# A nanobody against Immunity protein 50

The target is Immunity protein 50 from Bacillales: MEENLKDMDFGYFIGQVVTGVNTDEHAPLVIQFEKGSLIVECPWRLCRNNEIILGETDCISAPDKFTYKEIYKIIGKKKIVGIDNFMGRFFVITFEDQIIFELFHASSYFEGWNLIGDNGFGLFTIPGGEYA

The starting nanobody, numbered sequentially along its chain, is: EVQLQASGGGLVQAGGSLRLSCAASGSSFDIYSMAWYRQSPGKERELVAKSRGDLKKYADSVKGRFTISNDAAKNTVDLQMNSLKPEDTAVYYCNALVQVTVDGRLLTVVVWGQGTQVTVSS

Predicted starting complex, target first:
Amino acid sequence: MEENLKDMDFGYFIGQVVTGVNTDEHAPLVIQFEKGSLIVECPWRLCRNNEIILGETDCISAPDKFTYKEIYKIIGKKKIVGIDNFMGRFFVITFEDQIIFELFHASSYFEGWNLIGDNGFGLFTIPGGEYA
Amino acid sequence: EVQLQASGGGLVQAGGSLRLSCAASGSSFDIYSMAWYRQSPGKERELVAKSRGDLKKYADSVKGRFTISNDAAKNTVDLQMNSLKPEDTAVYYCNALVQVTVDGRLLTVVVWGQGTQVTVSS
């Protein structure tokens, strides 16, 4: 099934660790992995043990206290243990230590997230479901 | 090290036009996307236009007046700004997401150019 092929595509990322997060909050959020990256231009949150521990709203509403550096403190050097893509609109990365990164593509016009692999893997959200 | 050089700002009367240009330079890099942002006094920096390959997106306030274009061979992105209004007055910043090779690894990094002032007088 095509969903099984999508799971196989994500296998490249399983076991990779987070090696960096950009620190300029004016720019899109970029999460570096050992052999790839994730560009985030949509709402997001980090959860641990079913609790929200950091979200985009915190960074917007209290930028002096919550920055992209806080993201790295939570997920830095953590291994990816799972990736789930729900039609591009809800995208979930599960890290070790029960940390879950959730992305919410929430635009009819703009891009949401883009996952890039060093092997040429590319998967990205297209507004309205079209491929440009 | 990748650097962005922006140019083309200045003073213009309302209804006029300006063209901003941004060039990326460095060794062993590929452009993933390029964009123009702007920041007016007292406001947050906002996206004006984004280019990724053939994909072009615009802030609603500039649609129909501004055109972003790229030249992959020259690693440049331009912003043609027509029918300028006083509310377009801002410092404009070129931004790029680039892939660079560091110690044999390909990384995605964020790069900003220096701001260029655009002033539209009524």

Every structure and binding effect here is a computer prediction rather than a measurement.

## CDR3 and CDR1 on the target's central surface

The first candidate makes the swap N95G at the base of the binder's CDR3, which is predicted to weaken binding greatly. N95 only grazes target A27, and glycine holds no steady contact, while binder Y32 gains packing against target F124. These small changes do not explain the loss, though glycine may loosen the loop's base.

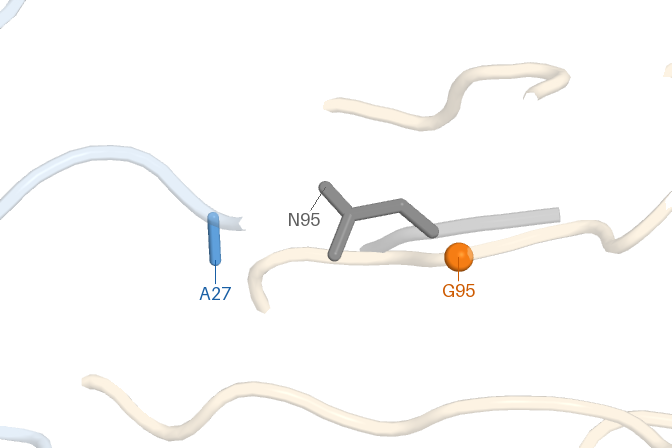
N95G near target A27, with the old side chain in gray, the new one in orange and the target in blue. Dashes in these pictures mark polar contacts in a single prediction; the text follows the consensus of the predictions, so the two can differ.

With L107G, further along CDR3, the nanobody is far less likely to bind, by the model. Leucine rests against target Q32, whereas the glycine candidate has no reliable docking position. Removing the side chain may both cost that packing and free the backbone too much.

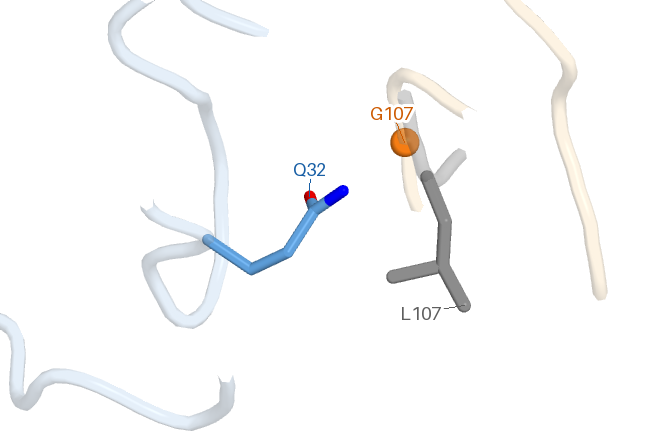
L107G beside target Q32.

In CDR1, Y32Q is predicted to weaken binding sharply. The tyrosine lies against target I39, N114 and I116 and hydrogen-bonds to N114. With glutamine, the model cannot place the binder with confidence, perhaps because a flexible polar chain covers isoleucines less well than an aromatic ring.

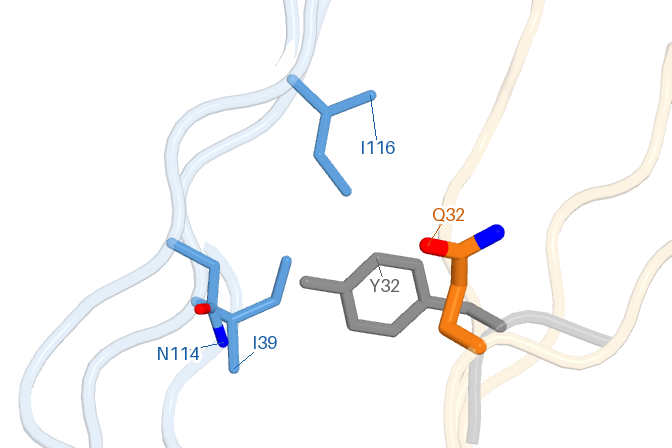
Y32Q with target I39, N114 and I116.

Y32E also leaves the binder much less likely to bind, by the model. The tyrosine's contacts again give way to an uncertain pose, and a charge is probably unwelcome on this partly hydrophobic patch.

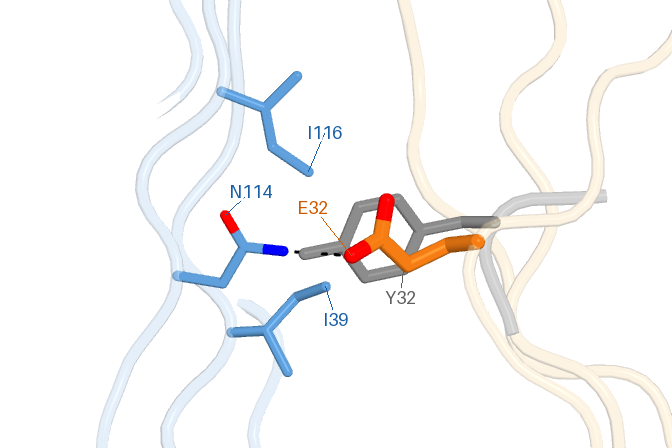
Y32E with target I39, N114 and I116.

Back in CDR3, L107V brings a large predicted weakening. Leucine's packing on target Q32 is replaced by no dependable binding mode, so hydrophobic character alone is not enough. Valine branches close to the backbone and may favor a different loop shape.

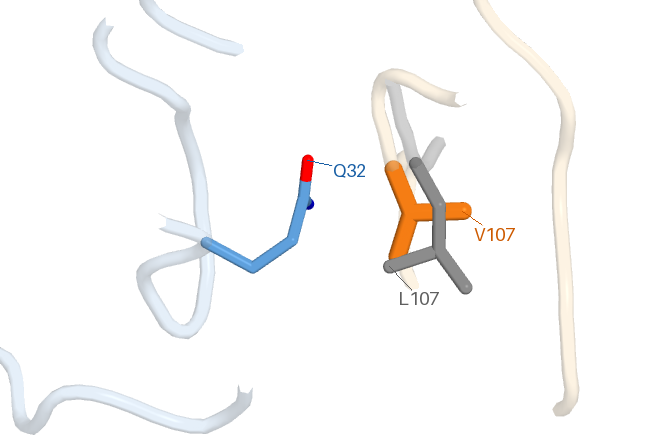
L107V beside target Q32.

## CDR2 at the target's Y109 loop

The CDR2 swap K57R is predicted to strengthen binding, and this candidate becomes the current lead. Lysine packs against target Y109 and F110. Arginine keeps that packing and adds a hydrogen bond to the Y109 backbone. Its flat, positively charged guanidinium group plausibly suits an aromatic loop that also carries the acidic E111.

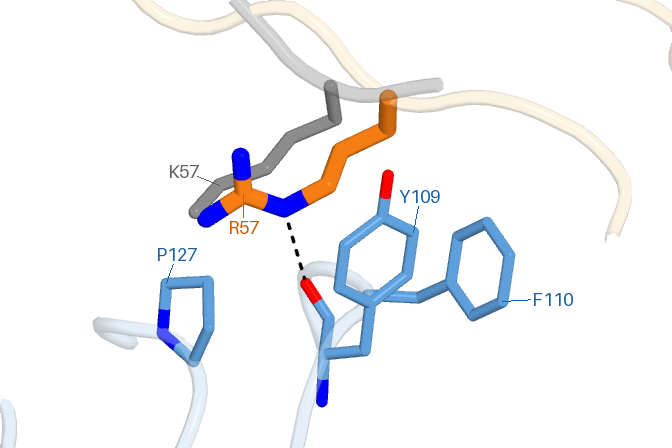
K57R with target Y109, F110 and P127.

The next candidate pairs R57E with Q99F in CDR3 and is far less likely to bind than the current lead, by the model. R57 holds target Y109 and F110, and Q99 just brushes target I116, but after the swaps no trustworthy pose emerges. Repulsion from target E111 and the bulk of phenylalanine are both possible causes.

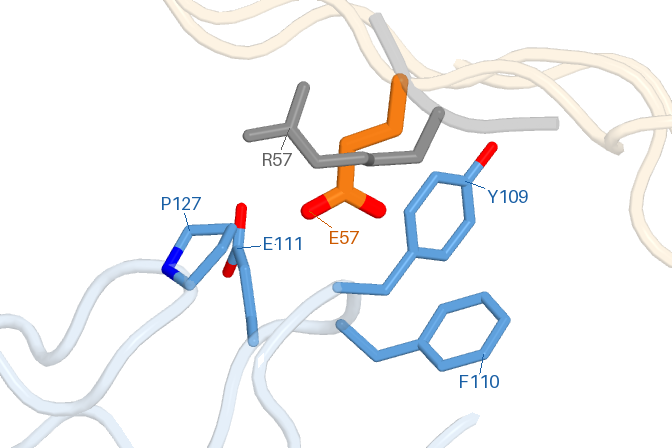
R57E with target Y109, F110, E111 and P127.

Together, R57K and Y58D in CDR2 are predicted to weaken binding. Lysine here retains arginine's packing and its bond to the target Y109 backbone. Aspartate keeps the backbone hydrogen bond that Y58 makes to Y109 and adds a further bond to that residue, but framework K63 loses its packing there. Neither swap is isolated, and the extra hydrogen bond does not make up the difference.

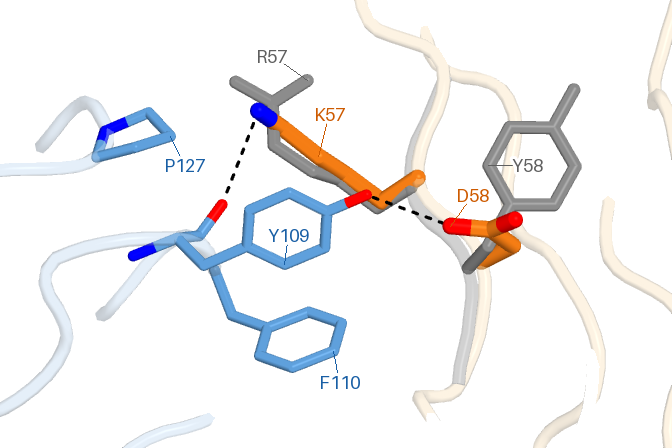
R57K and Y58D with target Y109, F110 and P127.

## The Q32 strand and the Y109 loop

L107P in CDR3 makes the nanobody more likely to bind, by the model, and joins K57R in the current lead. Proline only skims target Q32, where leucine packs. Binder L106 also loses a backbone hydrogen bond to Q32, and binder T108 loses packing on target I39, so the contacts do not explain the gain. Proline may fix a useful backbone shape that glycine and valine fail to hold.

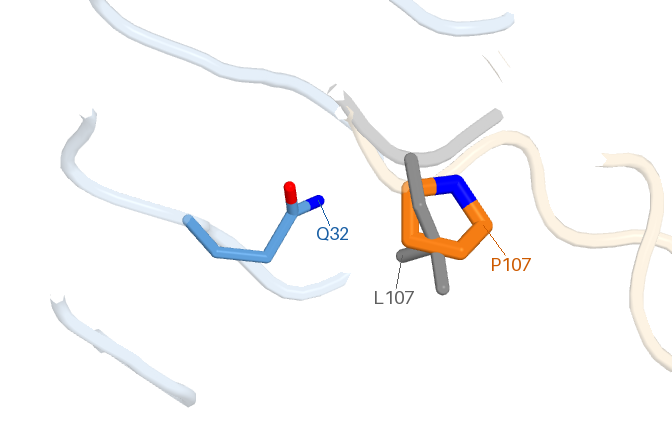
L107P beside target Q32.

A large weakening of binding is predicted for R57I. Isoleucine still packs on target Y109 and F110 and now touches E111, but arginine's hydrogen bond to the Y109 backbone is gone. Binder V110 also loses contact with target N22. A nonpolar side chain seems a poor substitute for a positive, hydrogen-bonding one beside an acidic residue.

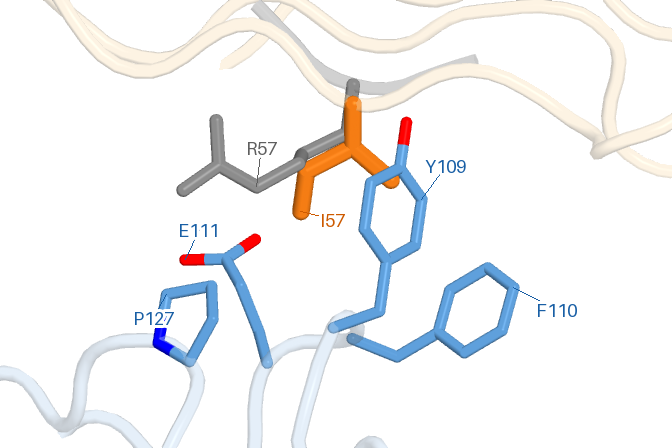
R57I with target Y109, F110, E111 and P127.

Next door, Y58H is predicted to weaken binding. The backbone hydrogen bond to target Y109 survives, while binder R57 gains packing on target P127 and binder L55 loses it on target E111. These contacts give no clear cause, although tyrosine may help set the shape of CDR2.

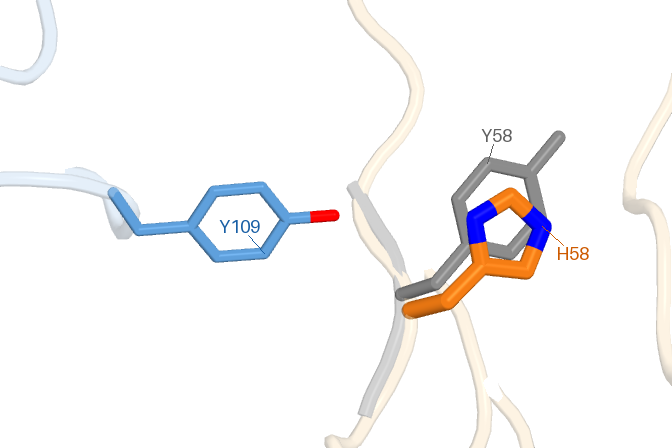
Y58H beside target Y109.

## CDR3 across the target's strands

A candidate carrying L97Y and R105I, both in CDR3, is much less likely to bind, by the model. In the current lead, L97 sits against target I39 and R105 hydrogen-bonds to the backbone of target E34. The doubly swapped binder cannot be docked convincingly. Tyrosine may crowd its site, and isoleucine's side chain cannot form a hydrogen bond, but the two effects cannot be separated.

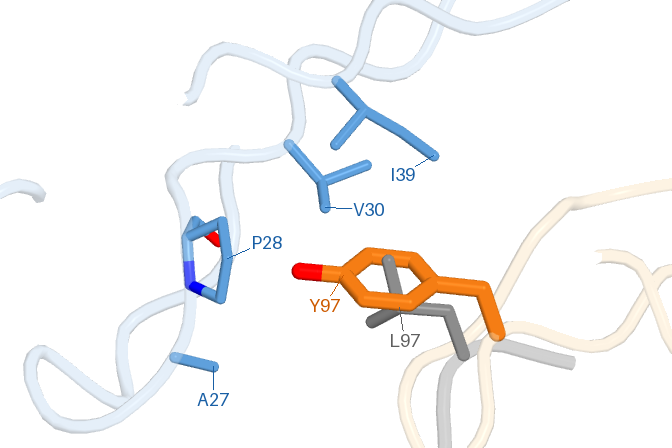
L97Y with target A27, P28, V30 and I39.

The CDR3 swaps L106I and T108V are predicted to strengthen binding, and both pass into the current lead. I106 keeps leucine's packing and backbone hydrogen bond with target D118. V108 keeps threonine's packing on target V30 and its backbone bond to Q32, and trades a hydrogen bond to S37 for packing against S37 and I39. Replacing a hydroxyl with a methyl plausibly suits this largely nonpolar spot, though the credit belongs to the pair.

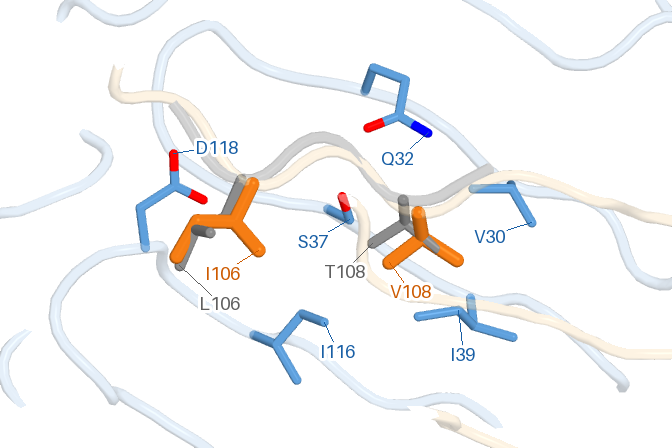
T108V and L106I with target V30, Q32, S37, I39, I116 and D118.

Combining R57W in CDR2 with P107L in CDR3 is predicted to weaken binding severely. Tryptophan preserves arginine's contacts with target Y109 and F110, including the bond to the backbone, and packs on E111 as binder L55 loses that contact. Leucine only brushes target Q32, whereas proline brushes both Q32 and S37. Losing the positive charge, the proline's rigidity or both may be responsible.

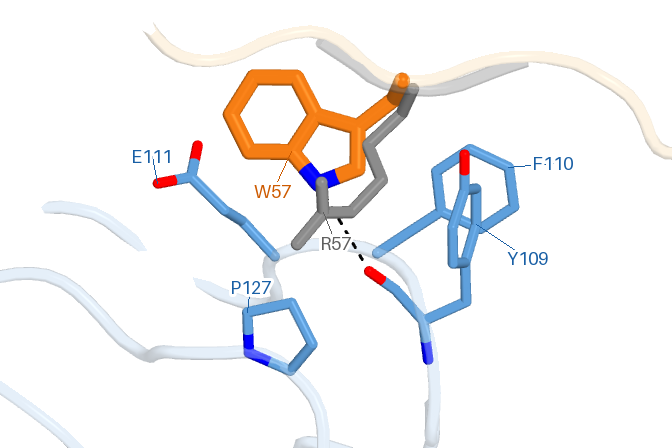
R57W with target Y109, F110, E111 and P127.

R105K in CDR3 leaves predicted binding about the same, and the current lead keeps arginine. R105 packs on target E34 and hydrogen-bonds to its backbone, while lysine makes only glancing contact with E34 and D118. That bond appears dispensable, at least while a positive charge remains near these acidic residues.

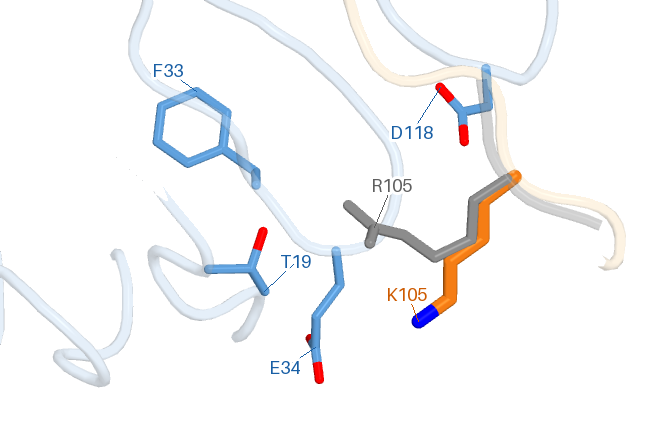
R105K with target T19, F33, E34 and D118.

## Around target E111 and N114

With R52E in CDR2, the nanobody is far less likely to bind, by the model. Arginine packs on target E111 and forms a salt bridge with it. Glutamate still packs there but puts a negative charge close to both E41 and E111, so repulsion is the likely cause. Binder R57 picks up a salt bridge to E111 without rescuing the candidate, and binder R105 and V110 lose their packing on target E34 and N22, respectively.

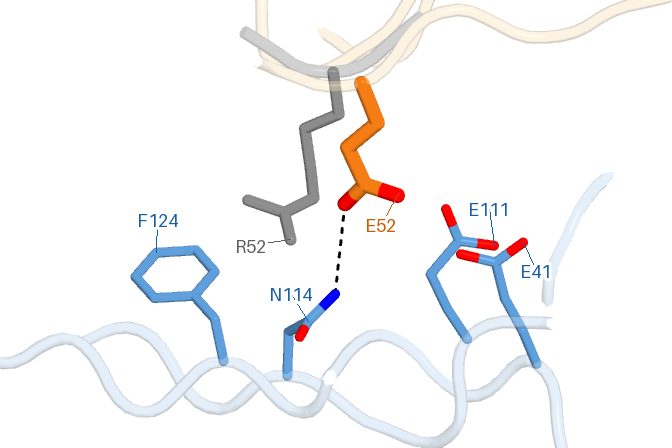
R52E with target E41, E111, N114 and F124.

Made in the current lead, Y32E in CDR1 is predicted to weaken binding, though less drastically than in the starting nanobody. Glutamate reproduces tyrosine's packing on target I39 and its hydrogen bond to N114. Binder V108 gains a backbone bond to target S37, and binder L55 loses contact with target E111. Since the local contacts persist, the cost probably lies in exchanging a ring for a charge against a hydrophobic surface.

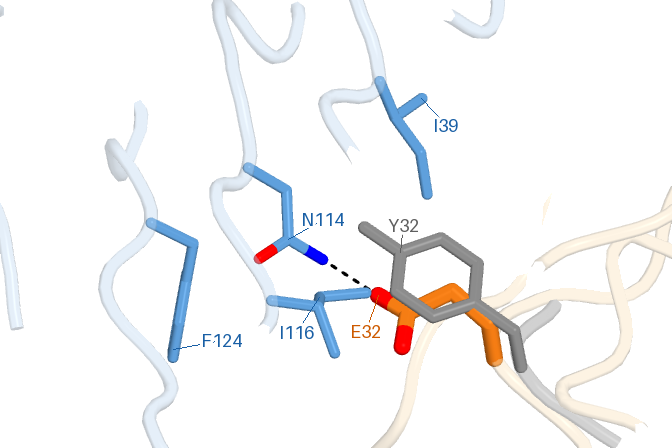
Y32E with target I39, N114, I116 and F124.

## The interface as a whole

The best design carries K57R, L106I, L107P and T108V. It has a confidently modelled interface and is predicted to bind far more strongly than the starting nanobody.

Its sequence is: EVQLQASGGGLVQAGGSLRLSCAASGSSFDIYSMAWYRQSPGKERELVAKSRGDLKRYADSVKGRFTISNDAAKNTVDLQMNSLKPEDTAVYYCNALVQVTVDGRIPVVVVWGQGTQVTVSS

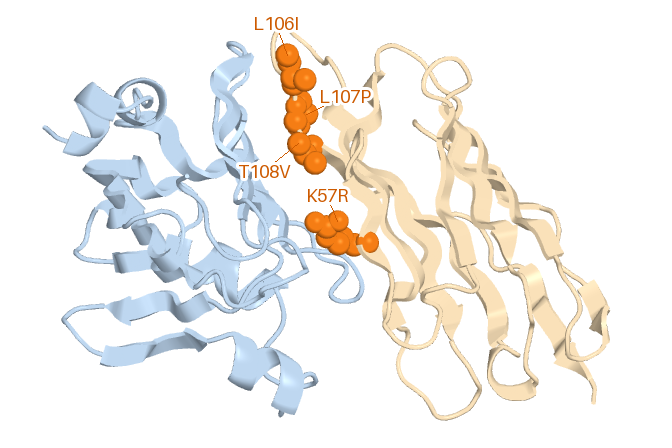
The final complex, with the target in pale blue, the binder in pale orange and the side chains that differ from the start as orange spheres.

The predictions favor a positively charged CDR2. Binder K50 forms salt bridges with target E41 and E111, R52 pairs with E111, and arginine is the preferred residue at 57, against target Y109 and F110. Tyrosine is favored at 58, and at 32, where it meets target I39 and N114.

In CDR3, the model favors modest hydrophobic side chains over the target's strands, with L97 on target I39 and V108 on V30, S37 and I39. Backbone hydrogen bonds from binder I106 to target D118 and from V108 to Q32 hold the loop alongside. Proline is preferred at 107, apparently for shape, and either arginine or lysine serves at 105. Binder R45, V110 and W112 cover the target loop from N22 to A27, although no swap tests them.

The predictions argue against glycine at binder positions 95 and 107, valine at 107, glutamine or glutamate at 32, isoleucine at 57, histidine at 58, and a negative charge facing the target's E41 and E111.